Changes to a minibinder against an Anabaena HEAT repeat protein

The target was a HEAT repeat domain-containing protein from Anabaena variabilis, possibly a single domain of it. The site ran across its repeated helices, where exposed aromatic side chains lie among polar and charged ones. All structures and binding effects described here were computed, and none was measured.

Target sequence: GTEAAIPGLLELLKDSESNVRSSAAFALVRIGTEAAIPGLLELLKDSESNVRSSAAFALGNIGTEAAIPGLLELLKDSESNVRSSAAFALVRIGTEAAIPGLLELLKDSESNVRSSAAFALG

Starting binder, 64 residues in two main helices: LSRRRRRLRRLADRFFDLAERLFERRLREARRRSGGGSPPSPAVQARAFNRALSEAWREVRALL

In silico complex, binder last:
């Protein structure tokens, strides 16, 4: 079954190819195993943005508070996929620390219309 | 404050749900092109995932 694949997938999180690392992260999120947490935390600092996005998405699905420090760092990432994945992961985990960063990200994304972030008003 | 937090949580849930559905759709399309017999390569999977994230972000951003 899918659990039999976990050891191999954990090894692939350290593969030399970024596409392999990203795919392994996604496969592990579909399984939902906490065994992936240490490897995924390392991938939050990966040199490739697709890997950082995949790791953030994976950790948000697992919901572990262990990811909070690394996810907070990714709120400043240069790539929007990374920023959005990190912000929504932090919201899913339920930390109030993410709220200012998520609001800033949403404000930044709405600046097509410049600082008029009116839609998000509740 | 709790109303804003609940809205942000719903948007986060929508982002994850949409990204996952778009990713699965792209994987099914890739598998169909290869004849349906083998899973897509890691490169194809990574590209599909990044595109799904981009699309999900654009959709959720539009609801803000």

The first variant, R61W, ranked lower than the start. Arg61, late in the binder's second helix, had only grazed target Asn112, and the tryptophan variant could not be placed reliably. So faint a contact did not explain the loss.

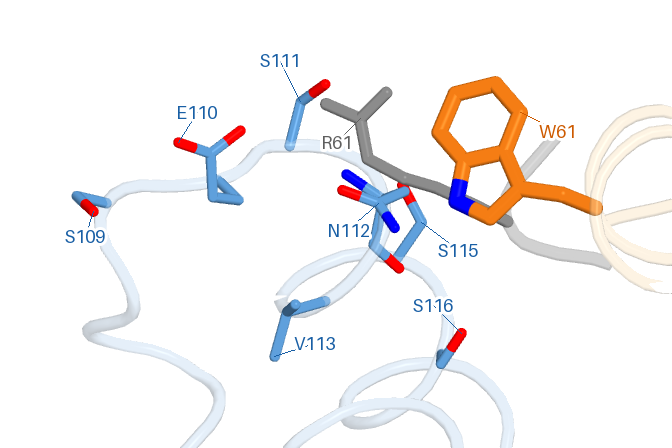
R61W near target Asn112 and Ser115, with the old side chain gray, the new one orange and target residues blue. In every panel, a dashed line is a polar contact in that particular model; the description keeps to bonds found in a majority of the models.

R5K with L8F, both in the first helix, was predicted to be harmful. Binder Arg5 had formed a salt bridge with target Glu96, while Leu8 brushed target Val91. Lysine keeps the charge with less reach and phenylalanine adds bulk, but the uncertain pose left the cause open.

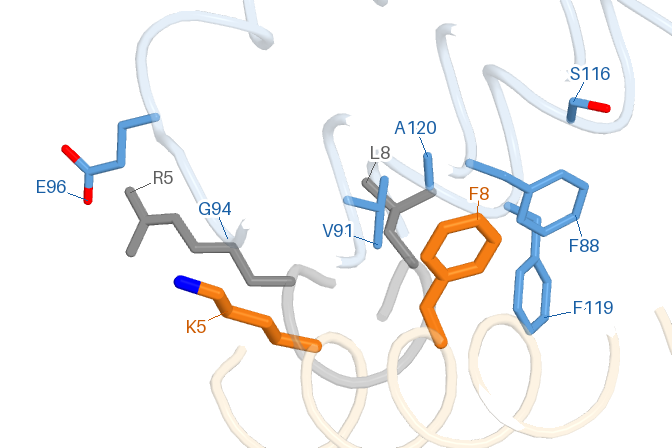
R5K and L8F with target Phe88, Val91 and Glu96.

E24D with F49D ranked far lower. Binder Glu24 had paired with target Arg30, and Phe49, in the second helix, had rested against target Phe26, Ser54 and Phe57. No dependable pose emerged. Putting a carboxylate in that aromatic patch was plausibly the greater cost.

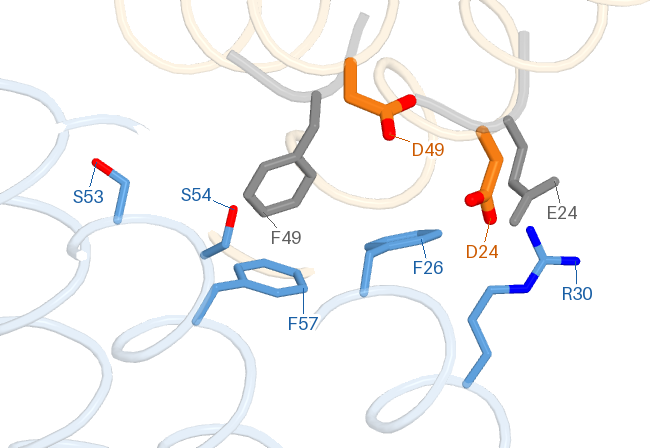
E24D and F49D, overlaid on the earlier pose, with target Phe26, Arg30 and Phe57.

With A12F, predicted binding was much weaker. The binder's small Ala12 had sat against target Val91 and Arg92. The variant's placement was uncertain, but a phenyl ring probably had no room there.

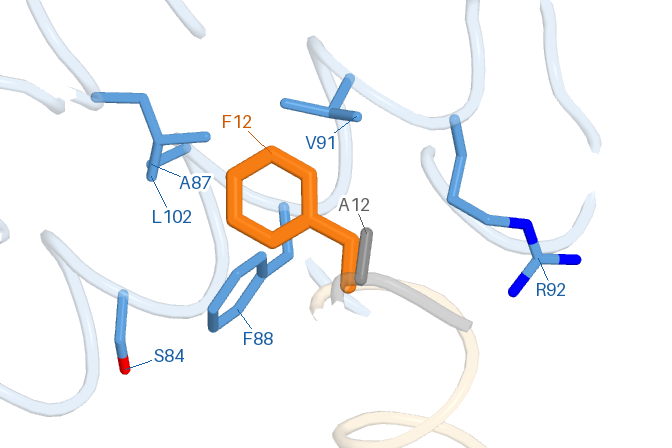
A12F, overlaid on the earlier pose, with target Phe88, Val91 and Arg92.

L64W ranked higher and became the current lead. The binder's terminal leucine had touched target Phe119, whereas tryptophan lay against target Leu103 and Leu106. Binder Leu8 also gained contact with target Ile99. The broad indole ring seemed well suited to covering this hydrophobic surface.

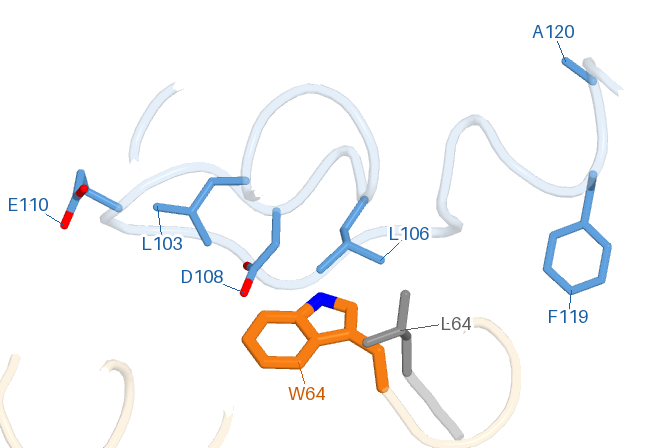
L64W with target Leu103, Leu106 and Phe119.

E20L with N50Q was predicted to be very harmful. In the first helix, Glu20 had skimmed target Asn61, and leucine reached target Phe57. In the second, Asn50 had leaned on the target's own Asn50, while the longer glutamine only grazed that residue and Ser53. The binder shifted, and its Arg4, Arg5 and Leu8 lost contacts at target Ile99 and Leu103. Neither change could be blamed individually.

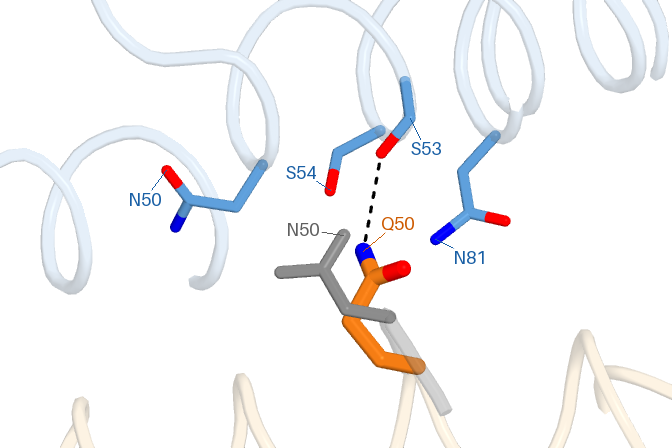
N50Q with target Asn50, Ser53 and Asn81.

R9M with L11N fell far below the current lead. Binder Arg9 had lightly touched target Val91 and Gly94, and Leu11 had lain against target Phe88. No reliable pose was found, though a polar amide is generally a poor substitute for leucine beside an aromatic ring.

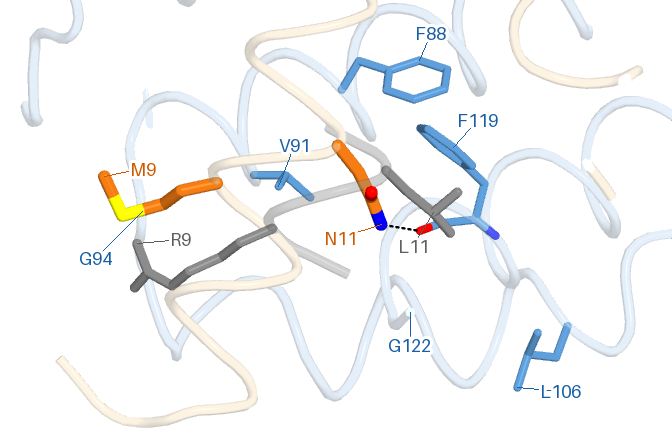
R9M and L11N with target Phe88, Val91 and Gly94.

For R4T with L53F, predicted binding was much weaker. Threonine kept binder Arg4's contact with target Leu103. In the second helix, phenylalanine met target Ser85 where Leu53 had met Phe57, and neighbouring binder Ser54 lost its hydrogen bond to target Asn81. Although binder Leu11 gained target Leu106, the larger ring may have disturbed the central fit.

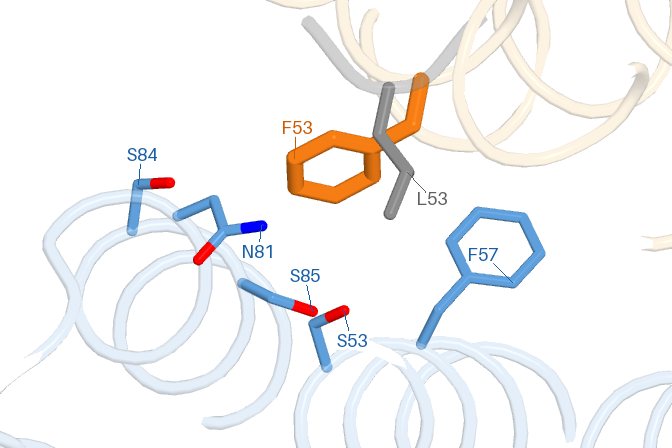
L53F with target Phe57, Asn81 and Ser85.

R4L with E24D was predicted to be helpful, and both changes joined the current lead. Leucine kept the contact with target Leu103, a natural hydrophobic partner, and aspartate preserved the salt bridge to target Arg30. Binder Arg9 gained contact with target Arg92, and binder Leu53 with target Asn81. The credit could not be divided, but the tolerance of E24D here pointed to F49D as the earlier pair's problem.

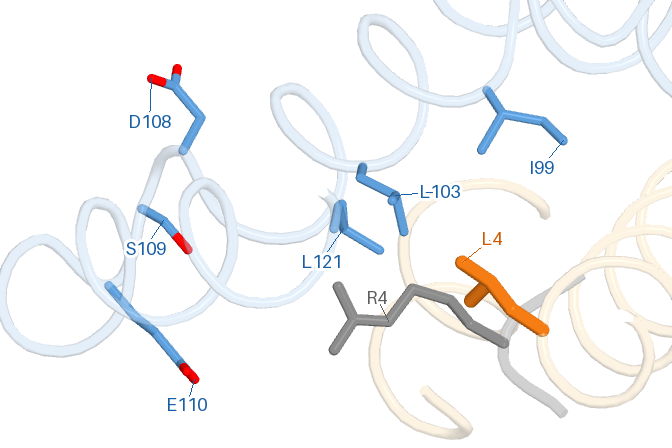
R4L with target Ile99 and Leu103.

A46K ranked lower. Ala46, in the binder's second helix, had sat against target Asn19. Lysine reached target Asn50 instead, and binder Phe15 lost contact with target Ser85. A long, charged side chain probably suited this close approach poorly.

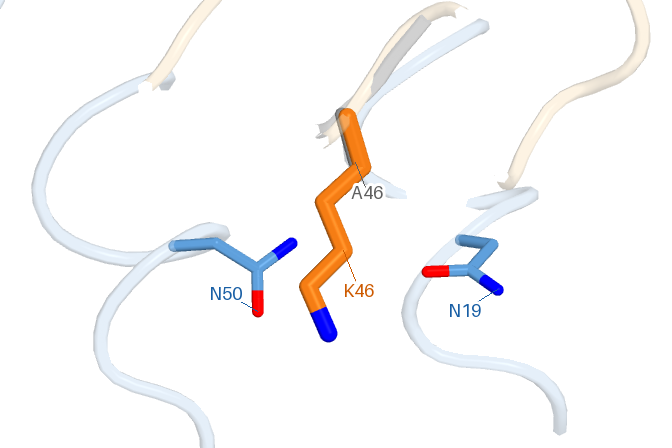
A46K with target Asn19 and Asn50.

F16W with D24K was predicted to be very harmful. Binder Phe16 had nestled among target Phe57, Gly60, Asn61, Phe88, Ala89 and Arg92, and Asp24 had paired with target Arg30. The resulting pose was unreliable. Tryptophan could have overfilled the pocket, and lysine could have repelled Arg30.

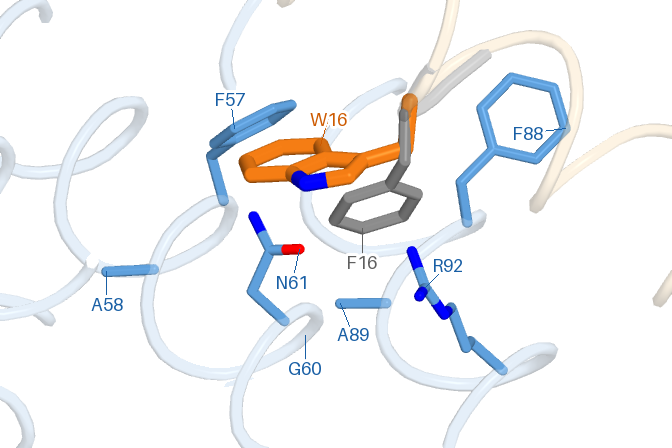
F16W, overlaid on the earlier pose, with target Phe57, Gly60, Phe88 and Arg92.

F16M alone ranked far lower. Methionine retained target Phe57, Phe88 and Ala89 but missed Gly60, Asn61 and Arg92. Binder Phe15 also lost target Ser85, and binder Leu53 lost target Asn81. The pocket appeared to need the shape of a phenyl ring as well as hydrophobicity.

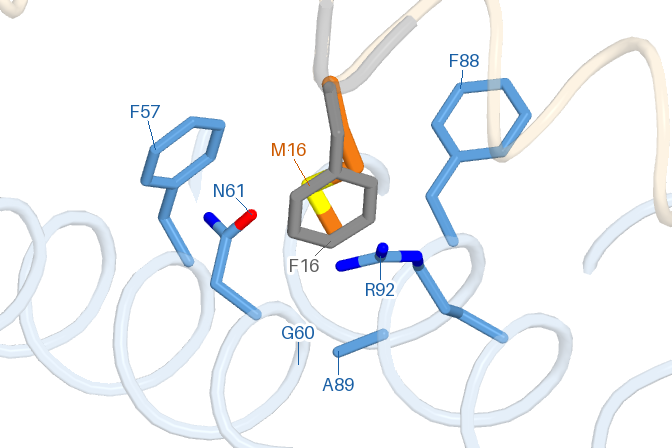
F16M with target Phe57, Asn61, Phe88 and Arg92.

Predicted binding was stronger with A46S and W57R, which were carried forward together. Serine stayed against target Asn19 and added hydrogen bonds to it and target Asn50. Further along the second helix, arginine gave up tryptophan's contacts with target Phe88, Leu105 and Leu106, kept Ser84, and hydrogen-bonded to Asn81. Binder Arg61 gained a salt bridge to target Asp108, while Leu4 left target Leu103. The new polar pairings may have outweighed the lost hydrophobic contact, though neither change was tried alone.

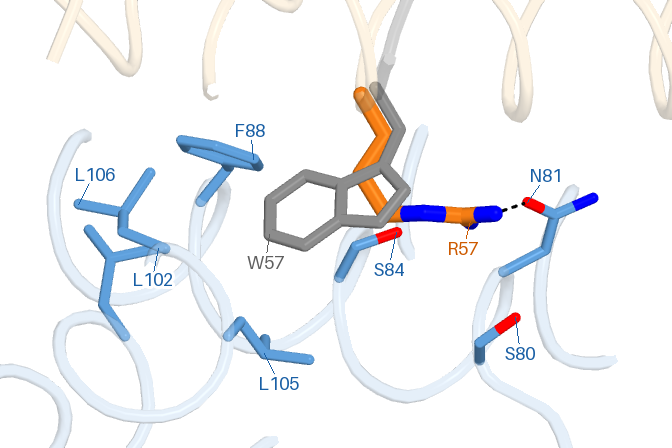
W57R with target Asn81, Ser84, Phe88 and Leu106.

F49I with W64A ranked far below the current lead. Isoleucine kept target Phe26 and reached Ser22 but lost Ser54 and Phe57. Alanine left target Leu103 and Leu106, only brushing Ser116 and Phe119. The binder moved, separating its Arg5 from target Glu96 and its Leu8 from target Ile99 and Leu103. Either missing ring could have contributed.

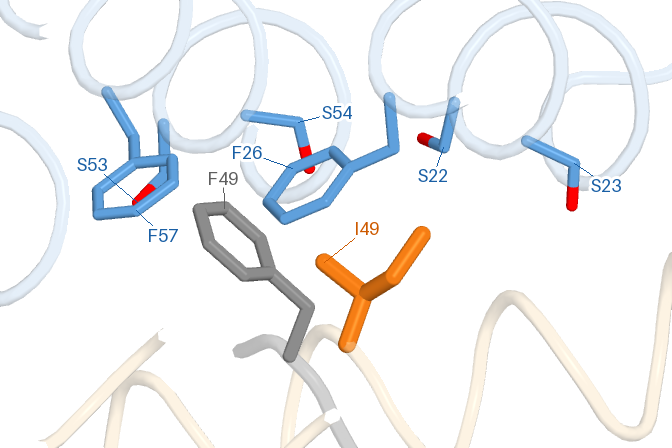
F49I with target Ser22, Phe26 and Phe57.

F15W with E20L was predicted to be harmless, ranking about level, and was not kept. Tryptophan met the same target residues as binder Phe15, namely Phe57, Ser85 and Phe88. Leucine settled against target Phe57, which Glu20 had only skimmed. This tolerance suggested, without isolating it, that N50Q had driven the earlier loss alongside E20L.

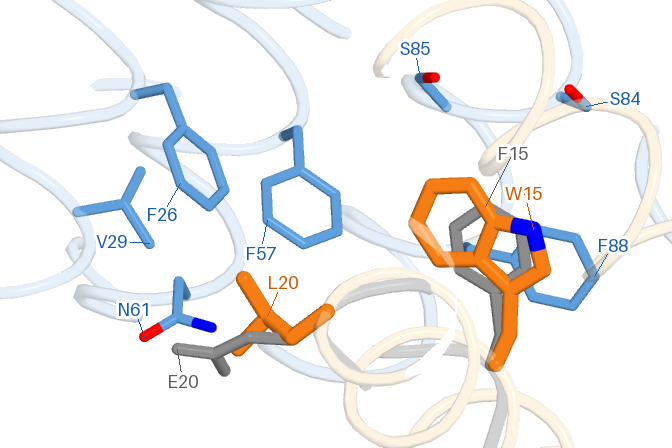
F15W and E20L with target Phe57, Ser85 and Phe88.

With W64A alone, predicted binding was much weaker. Alanine touched target Phe119 in place of Leu103 and Leu106. Binder Leu8 traded target Ile99 and Leu103 for Ala120, and binder Ala12 lost target Phe88. Since leucine at position 64 had also gone to Phe119, tryptophan probably held this end of the binder in its preferred position. This change could by itself have accounted for the loss seen with F49I.

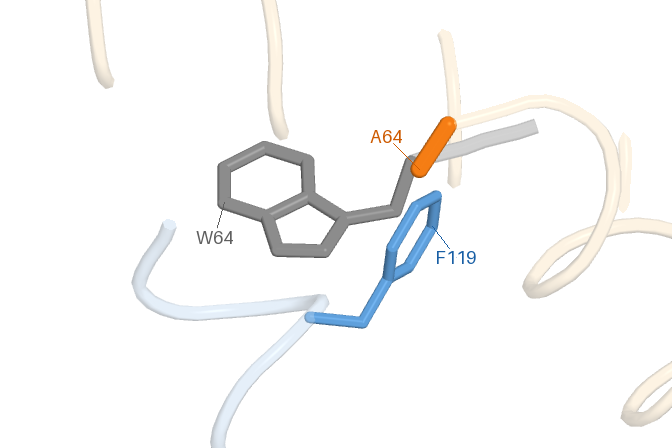
W64A, with the old binder overlaid on the new pose, beside target Phe119.

The best design carried R4L, E24D, A46S, W57R and L64W. It ranked far higher than the start, and its interface was predicted with confidence.

Final binder: LSRLRRRLRRLADRFFDLAERLFDRRLREARRRSGGGSPPSPAVQSRAFNRALSEARREVRALW

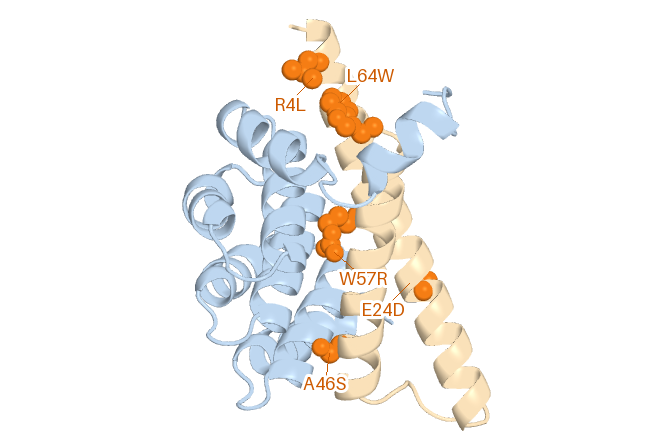
The final complex, with the target pale blue, the binder pale orange and side chains that differ from the start as orange spheres.

The predictions favored a hydrophobic core over target Phe26, Phe57 and Phe88, with phenylalanine at binder positions 16 and 49, an aromatic ring at 15, leucine at 53 and a small residue at 12. They also favored tryptophan at 64 over target Leu103 and Leu106, accompanied by binder Leu8 against target Ile99, Leu102 and Leu103.

Around that core, the preferred design matched the target's asparagines with hydrogen bonds, from binder Ser46 to target Asn19 and Asn50, and from binder Ser54 and Arg57 to target Asn81. Opposite charges paired binder Arg5 with target Glu96, Asp13 with Arg92, Asp24 with Arg30 and Arg61 with Asp108. Single changes argued against a bulky ring at binder position 12, methionine at 16, lysine at 46, tryptophan at 61 and alanine at 64. Paired changes gave less certain warnings against a polar residue at 11, a positive charge at 24, an acid at 49 and larger side chains at 16, 50 and 53.